# Shaping a nanobody interface with a DUF732 protein

The target is a DUF732 domain-containing protein from Roseofilum.

Target sequence: MNQSVSFDDFLPTLLTPVESQAYQAIGQEQALELGQQTCSALNSGQTLEEHVRNVAQQLVSDGITEEQAQAIGGLSGKVIVAAVATLCPQHTTQLQQLELPLR

Starting nanobody, numbered sequentially along the chain: DVQLVESGGGLVQPGGSLRLSCAYSGSIDIILFMDWYRQAPGKERELVAGILEFEVVQADSTNYADSVKGRFTISRDSAKNTVYLQMNSLKPEDTAVYYCNAYVFVDNTLRQYWGQGTQVTVSS

The predicted pose of the binder on its target:
Amino acid sequence: MNQSVSFDDFLPTLLTPVESQAYQAIGQEQALELGQQTCSALNSGQTLEEHVRNVAQQLVSDGITEEQAQAIGGLSGKVIVAAVATLCPQHTTQLQQLELPLR
Amino acid sequence: DVQLVESGGGLVQPGGSLRLSCAYSGSIDIILFMDWYRQAPGKERELVAGILEFEVVQADSTNYADSVKGRFTISRDSAKNTVYLQMNSLKPEDTAVYYCNAYVFVDNTLRQYWGQGTQVTVSS
């Protein structure tokens, strides 16, 4: 049996309760769209590091509260991981670069 | 080929503790996420706790179901190729078969693997 894992099945398994609440608020379709945007950026030549930085900057400019930043920031990071893992796995080696303990 | 083997289940009194182990082996490129599920008789399999291999943009790489938070702790010892579930303050409702699950890359594809399960029984 061929058992590849889909984005919609994988993402919810990664989420903390507060991130899951944020996911419920934006909805499954919006989360998938954000994941597809990650893959489009990587396919166009942007590095995963650059993409993560751009997402973080967008969250800051949206003026969210500290509690929202934890939930939305965590969700955004896990959307990126899930998208690379399931939608554009050719970029998976870049996930190892994010594992390095750099400041 | 990837294998997951659970151990550490058993019979324990309410309030007691157990530590489950999940030993993994095989040709694994990257382990992305590992978690524990449980299934009580007549119920659906449910997520208990998970541990994410990478720290993407958050400080917390673990997650827990609300029903076990504060009582259960997931951890990983990469040197022993093992993930643990420390279960404290056990209750009768924790009685279930506990399954280890892993999302790993094999041949540049994310795949899901399950262990065979280990029984945990909490009764007075």
């Amino acid at each position: 049996m061929n058992q590849s894992v889909s984005f919609d099945d994988f993402l919810p398994t990664l989420l903390t309760p507060v991130e899951s609440q944020a996911y419920q608020a934006i909805g499954q379709e919006q989360a998938l769209e954000l994941g597809q945007q990650t893959c489009s950026a990587l396919n166009s030549g942007q590095t995963l590091e650059e993409h993560v930085r751009n997402v973080a900057q967008q969250l800051v400019s949206d003026g969210i509260t500290e509690e929202q930043a934890q939930a939305i920031g965590g969700l955004s990071g896990k959307v990126i991981v899930a998208a690379v893992a399931t939608l554009c796995p050719q970029h998976t080696t870049q996930l190892q670069q994010l594992e390095l303990p750099l400041r | 080929d990837v294998q997951l083997v659970e151990s550490g289940g058993g019979l324990v009194q309410p309030g007691g503790s157990l530590r489950l182990s999940c030993a993994y082996s095989g040709s694994i490129d990257i382990i992305l996420f590992m978690d524990w599920y449980r299934q009580a008789p007549g119920k659906e399999r449910e997520l208990v706790a998970g541990i994410l291999e990478f720290e993407v943009v958050q400080a917390d790489s673990t997650n827990y179901a609300d029903s076990v938070k504060g009582r259960f702790t997931i951890s990983r010892d990469s040197a022993k190729n093992t993930v643990y579930l420390q279960m404290n303050s056990l209750k009768p409702e924790d009685t279930a078969v506990y399954y280890c699950n892993a999302y790993v890359f094999v041949d540049n594809t994310l795949r899901q693997y399950w262990g065979q399960g280990t029984q945990v029984t909490v009764s007075s």

All structures and binding effects here are computed predictions rather than measurements.

## CDR3 and the neighbouring loops

The first mutant carries N108Q and is predicted to perform like its parent sequence, the starting nanobody. In the binder's CDR3, Asn108 only grazes the target's Pro89 and Gln90, and the longer glutamine grazes Pro89 alone. Neither amide seems to contribute much, and Asn108 stays.

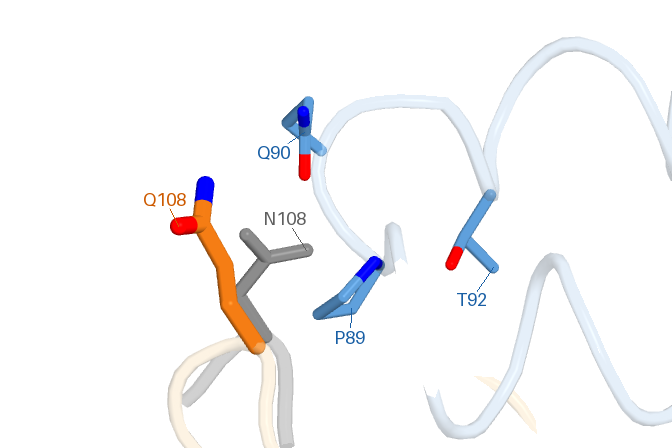
N108Q near target Pro89, Gln90 and Thr92, with the old side chain in gray, the new one in orange and target residues in blue. Here and below, any dashes link polar atoms that lie close in one sampled model; only those that persist from model to model count as bonds in the text.

Next is the binder carrying Y103L, which underperforms the parent sequence in predicted binding. Tyr103 of CDR3 rests against the target's Val5, Phe10 and Thr13, whereas the mutant cannot be placed reliably on the target. Leucine is hydrophobic too, but may lack the reach and flat surface this site needs. Tyrosine is kept.

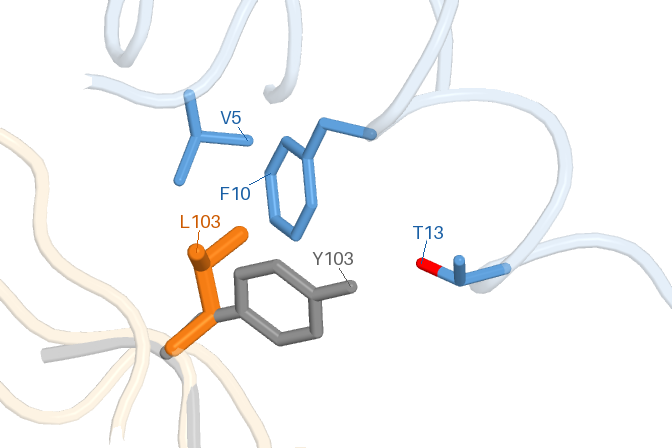
Y103L laid onto the parent's pose, with target Val5, Phe10 and Thr13.

For I30H/F54L, the predicted effect is unfavorable. Ile30 in CDR1 lies against target Gln96, and Phe54 in CDR2 against target Leu95, Gln96 and Glu99. The mutant has no dependable bound model, so we cannot tell whether the more polar histidine, the lost phenyl ring or both are responsible. Neither mutation is kept.

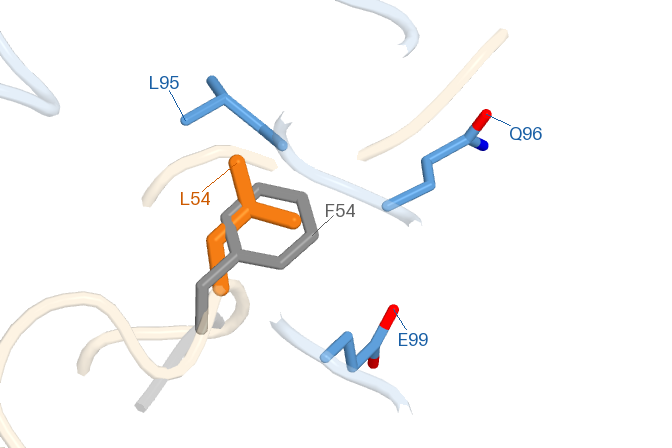
F54L laid onto the parent's pose, with target Leu95, Gln96 and Glu99.

## CDR2 and the target's helices

With Q58F, the binder is predicted to outperform the parent sequence. Gln58 in CDR2 only brushes target Gly74, while Phe58 settles against target Gly77, and binder Leu52 gains contact with target Leu14. Glycine has no side chain and leaves open surface on a helix, which an aromatic ring plausibly covers better than a flexible amide. Q58F is carried forward.

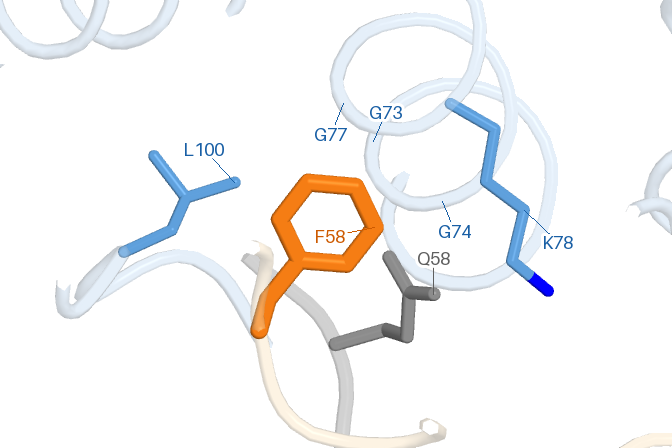
Q58F with target Gly73, Gly74, Gly77, Lys78 and Leu100.

The mutant carrying E55K matches the new parent sequence in predicted binding. Binder Glu55 has no consistent partner on the target, and lysine only just reaches target Leu98. Charge appears to matter little at this CDR2 position, and glutamate remains.

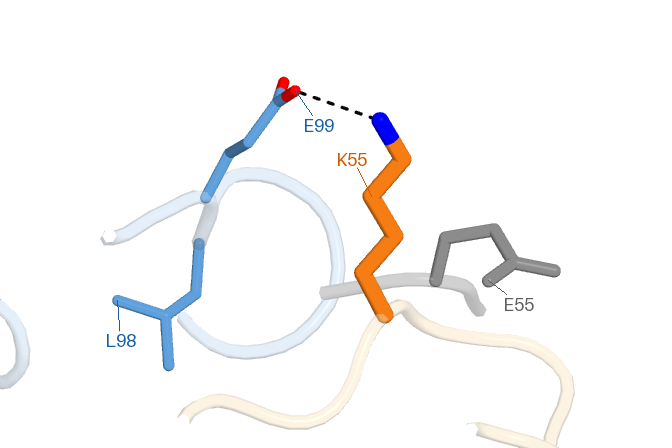
E55K with target Leu98 and Glu99.

The computed effect of E53L/F54V is favorable. Binder Glu53 makes no steady contact in the parent, but the backbone of Leu53 hydrogen-bonds to target Gln97 and to the backbone of target Leu98. Binder Val54 keeps the phenylalanine's contacts with target Leu95 and Gln96 and adds Gln97.

Nearby, binder Ile30 meets target Thr92, the backbone of binder Ile31 bonds to target Gln97, and binder Glu55 pairs backbones with target Gln96. Framework Asn63 loses its bond to the backbone of target Leu15. A smaller side chain and one less charge may let the loops sit closer, though the two effects cannot be separated. Both mutations join the parent sequence.

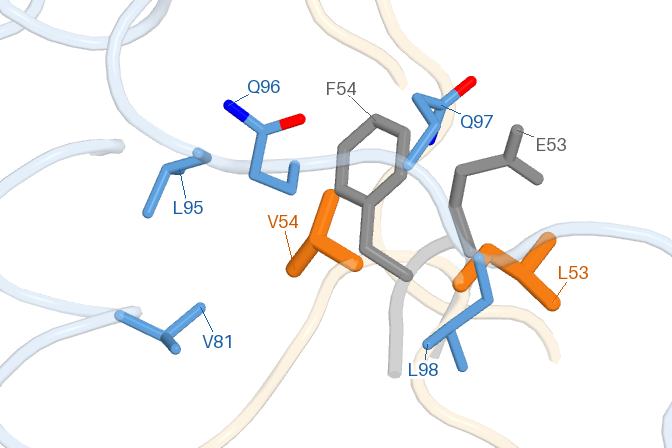
E53L/F54V with target Val81, Leu95, Gln96, Gln97 and Leu98.

## Where CDR1 and CDR2 meet

With F33L/L53F, the binder is predicted to fall far below the parent sequence. Phe33 in CDR1 lies across the target's Phe10, Thr13 and Leu14, while binder Leu53 holds target Gln97 and Leu98 through its backbone. The mutant's placement is uncertain, so contacts cannot explain the drop. Both mutations are discarded.

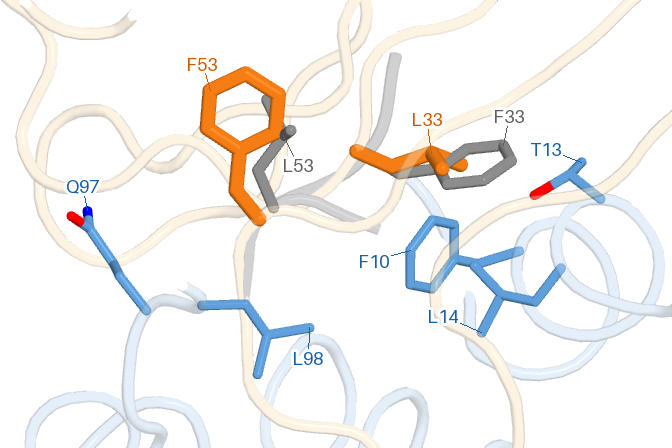
F33L/L53F with target Phe10, Thr13, Leu14, Gln97 and Leu98.

The binder carrying I31L/V57I underperforms the parent sequence in modelled binding. Binder residue 57 contacts target Val52 either way, but residue 31 loses its backbone hydrogen bond to target Gln97. Binder Leu53 also loses its bonds to target Gln97 and Leu98, and binder Val54 leaves Gln97, although binder Ile30 gains target Gln96. Even conservative swaps can apparently shift a loop's backbone, and the parent is retained.

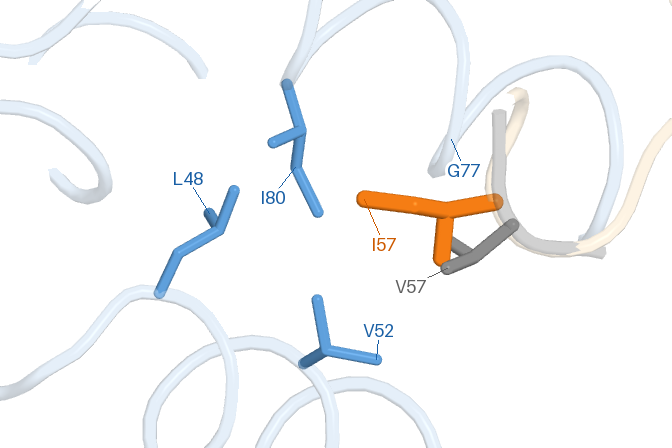
V57I with target Leu48, Val52, Gly77 and Ile80.

For V54K, the prediction is strongly unfavorable. Binder Val54 nestles against the target's Leu95, Gln96 and Gln97, and no reliable complex emerges with lysine. A long, charged side chain is probably hard to accommodate in this close-fitting spot. Valine stays.

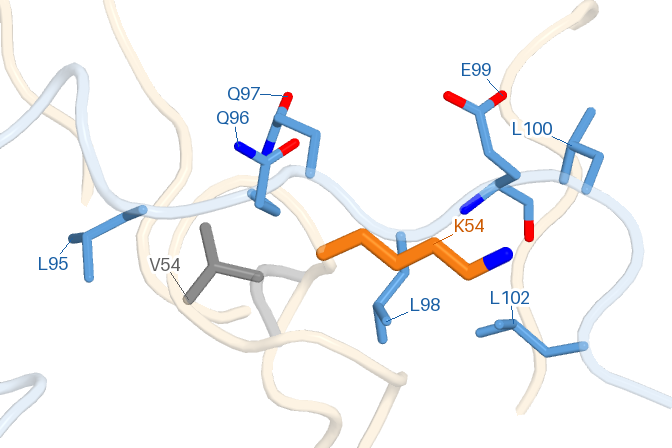
V54K laid onto the parent's pose, with target Leu95 through Leu100 and Leu102.

With L32P/I51L, the binder is expected to underperform the parent sequence. In CDR1, Pro32 retains leucine's contact with target Phe10, and in CDR2 the previously unengaged residue 51 now skims target Leu102.

Binder Asp29 and Ile30 gain contacts with target Gln96, and binder Asn63 recovers its bond to target Leu15. However, binder Ile31 and Leu53 lose their bonds to target Gln97, and binder Leu52 leaves target Leu14. Proline's restricted backbone could drive this rearrangement, but it is not tested alone. Neither mutation is kept.

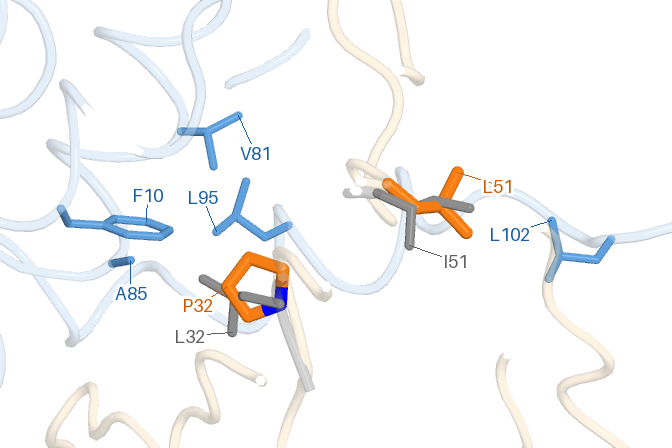
L32P/I51L with target Phe10, Val81, Ala85, Leu95 and Leu102.

## Around the target's Phe10 and Leu95

The mutant carrying Y103M falls far short of the parent sequence in predicted binding. Binder Tyr103 spans the target's Val5, Phe10 and Thr13, while the methionine version yields no trustworthy placement. As with leucine, hydrophobicity alone seems unable to replace a flat group with a polar tip. Tyrosine again stays.

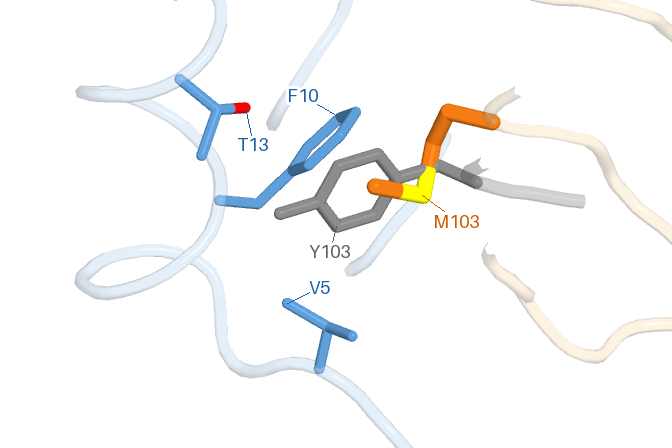
Y103M with target Val5, Phe10 and Thr13.

The predicted effect of L32I/F33S is favorable. Binder Ile32 meets target Phe10 as leucine does. Binder Phe33 covers target Phe10, Thr13 and Leu14, but Ser33 makes only glancing contact with Phe10 and Leu14. The contacts therefore do not explain the gain, although relief of crowding is one possibility. The pair is carried forward.

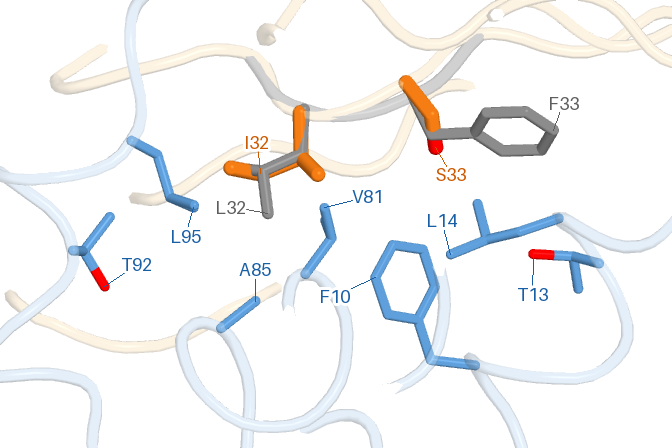
L32I/F33S with target Phe10, Thr13, Leu14, Val81, Ala85, Thr92 and Leu95.

With S33F/V54F, the binder is predicted to do far worse than the parent sequence. Binder Phe33 again covers target Phe10, Thr13 and Leu14, while framework Leu47 loses target Thr13. Binder Phe54 keeps target Leu95 and reaches Glu99, but gives up valine's contacts with target Val81, Gln96 and Gln97. The restored rings may be too bulky for a close fit, and the smaller residues remain.

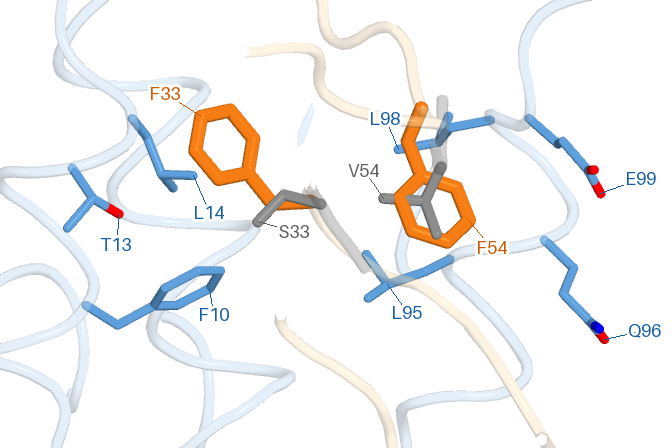
S33F/V54F with target Phe10, Thr13, Leu14, Leu95, Gln96, Leu98 and Glu99.

The binder carrying E55R matches the parent sequence in computed binding. Its backbone hydrogen bond moves from target Gln96 to Leu95, and the arginine leans on target Leu98. Binder Ile30 gains target Gln96, while binder Val54 loses target Val81 and Gln97. These changes may cancel, and charge reversal again brings no benefit. Glu55 is kept.

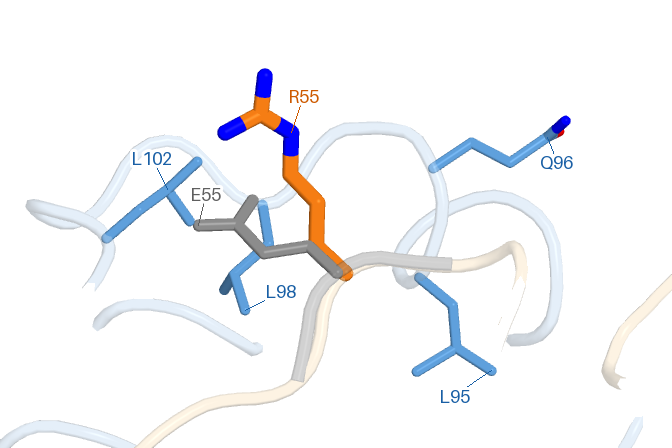
E55R with target Leu95, Gln96, Leu98 and Leu102.

## The CDR3 and CDR2 sides of the interface

For F105M, the prediction is favorable. Phe105 in CDR3 contacts the target's Ala85, Pro89 and Thr92, and methionine keeps Ala85 and Pro89. Binder Asn108 now rests on target Pro89, while binder Val54 loses target Gln97. A flexible hydrophobic chain may follow this junction of helix and loop better than a rigid ring. Met105 enters the parent sequence.

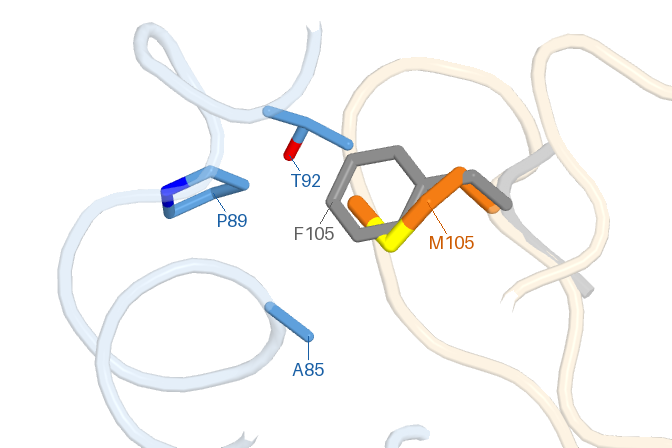
F105M with target Ala85, Pro89 and Thr92.

With S33F/F58S, the binder is predicted to underperform the parent sequence. By now, binder Phe58 occupies a hydrophobic patch formed by target Val52, Val55, Ala56, Leu59 and Gly73, whereas serine merely brushes Gly73. Binder Phe33 regains target Phe10, Thr13 and Leu14, but binder Leu52, Val57 and Asn63 lose their packing against target Leu14, Val52 and Leu15, respectively. Uncovering the patch is a likely cost, though Phe33 may share the blame. Both mutations are dropped.

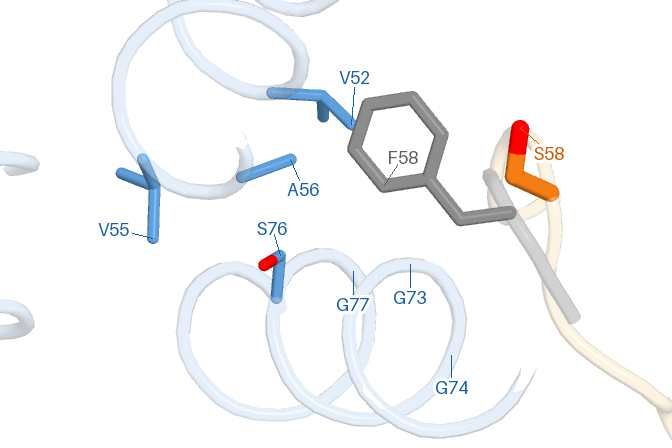
F58S with target Val52, Val55, Ala56, Gly73, Gly74, Ser76 and Gly77.

The mutant carrying V56R/N108F trails the parent sequence in predicted binding. Val56 in CDR2 fits against target Gly77 and Val81, while arginine leaves that site and only skims target Gln97 and Leu98. In CDR3, Phe108 keeps target Pro89 and adds Gln90.

CDR2 also rearranges: Leu52 trades target Leu14 and Lys78 for Val81, Phe58 trades target Ala56 for Gly77, and the backbone of binder Asp60 bonds to target Lys78. Arginine may suit valine's small nonpolar site poorly, but its effect is not isolated. The parent is unchanged.

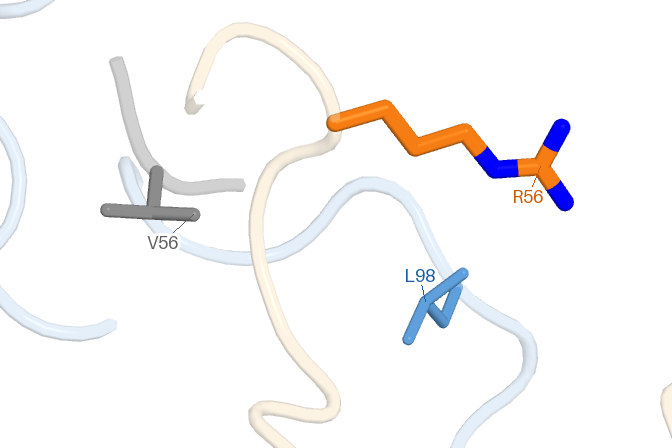
V56R with target Leu98, the parent binder laid onto the mutant's pose.

For Y103R, essentially no effect on binding is predicted. Binder Arg103 loses tyrosine's contact with target Val5, keeps Phe10 and Thr13, and hydrogen-bonds to Thr13. Binder Gln112 picks up target Val5 and pairs backbones with target Gln3, while binder Ser33 settles against target Phe10. Like tyrosine, arginine is long and ends in a flat group capable of hydrogen bonding, which may be why it is tolerated where leucine and methionine are not. Tyr103 is retained.

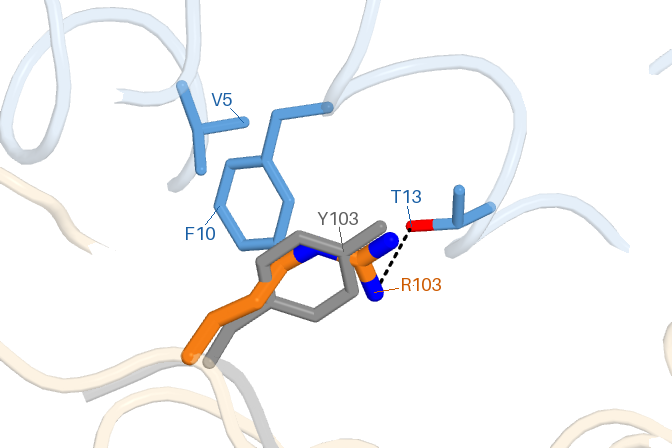
Y103R with target Val5, Phe10 and Thr13.

## The interface as a whole

The best design carries L32I/F33S/E53L/F54V/Q58F/F105M. It is predicted to bind far better than the starting nanobody, and its interface is modelled with confidence.

Final sequence: DVQLVESGGGLVQPGGSLRLSCAYSGSIDIIISMDWYRQAPGKERELVAGILLVEVVFADSTNYADSVKGRFTISRDSAKNTVYLQMNSLKPEDTAVYYCNAYVMVDNTLRQYWGQGTQVTVSS

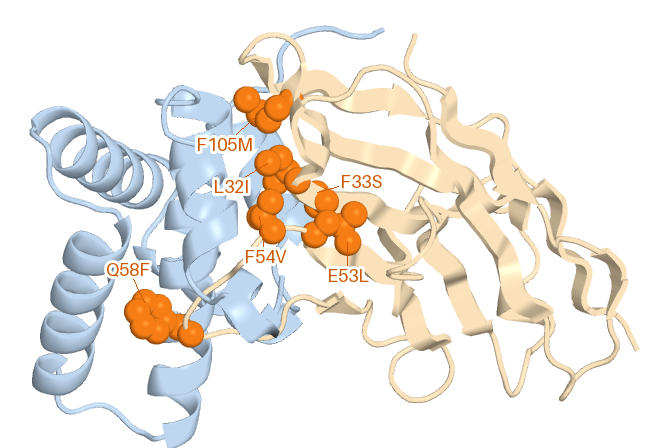
The final complex, with the target in pale blue, the binder in pale orange and side chains that differ from the start as orange spheres.

The predictions favor a largely hydrophobic interface with carefully sized side chains. In CDR2, that means an aromatic ring at 58 for the patch around target Val52 and Leu59, and compact nonpolar residues at 54 and 56 for target Gly77, Val81 and Leu95. Binder Leu53 is favored together with Val54, while position 55 bonds through its backbone and accepts either charge. In CDR1, Ile32 and the small Ser33 are favored as a pair beside target Phe10.

In CDR3, the predictions favor flexible methionine at 105 and a long side chain with a flat, polar end at 103. Binder Leu110 and Asn63 add packing and hydrogen bonds to the target's backbone, though neither is tested by mutation.

The clearest things to avoid in the binder are lysine at 54 and leucine or methionine at 103. Paired mutations argue, less directly, against large rings at 33 and 54, proline at 32, arginine at 56 and serine at 58.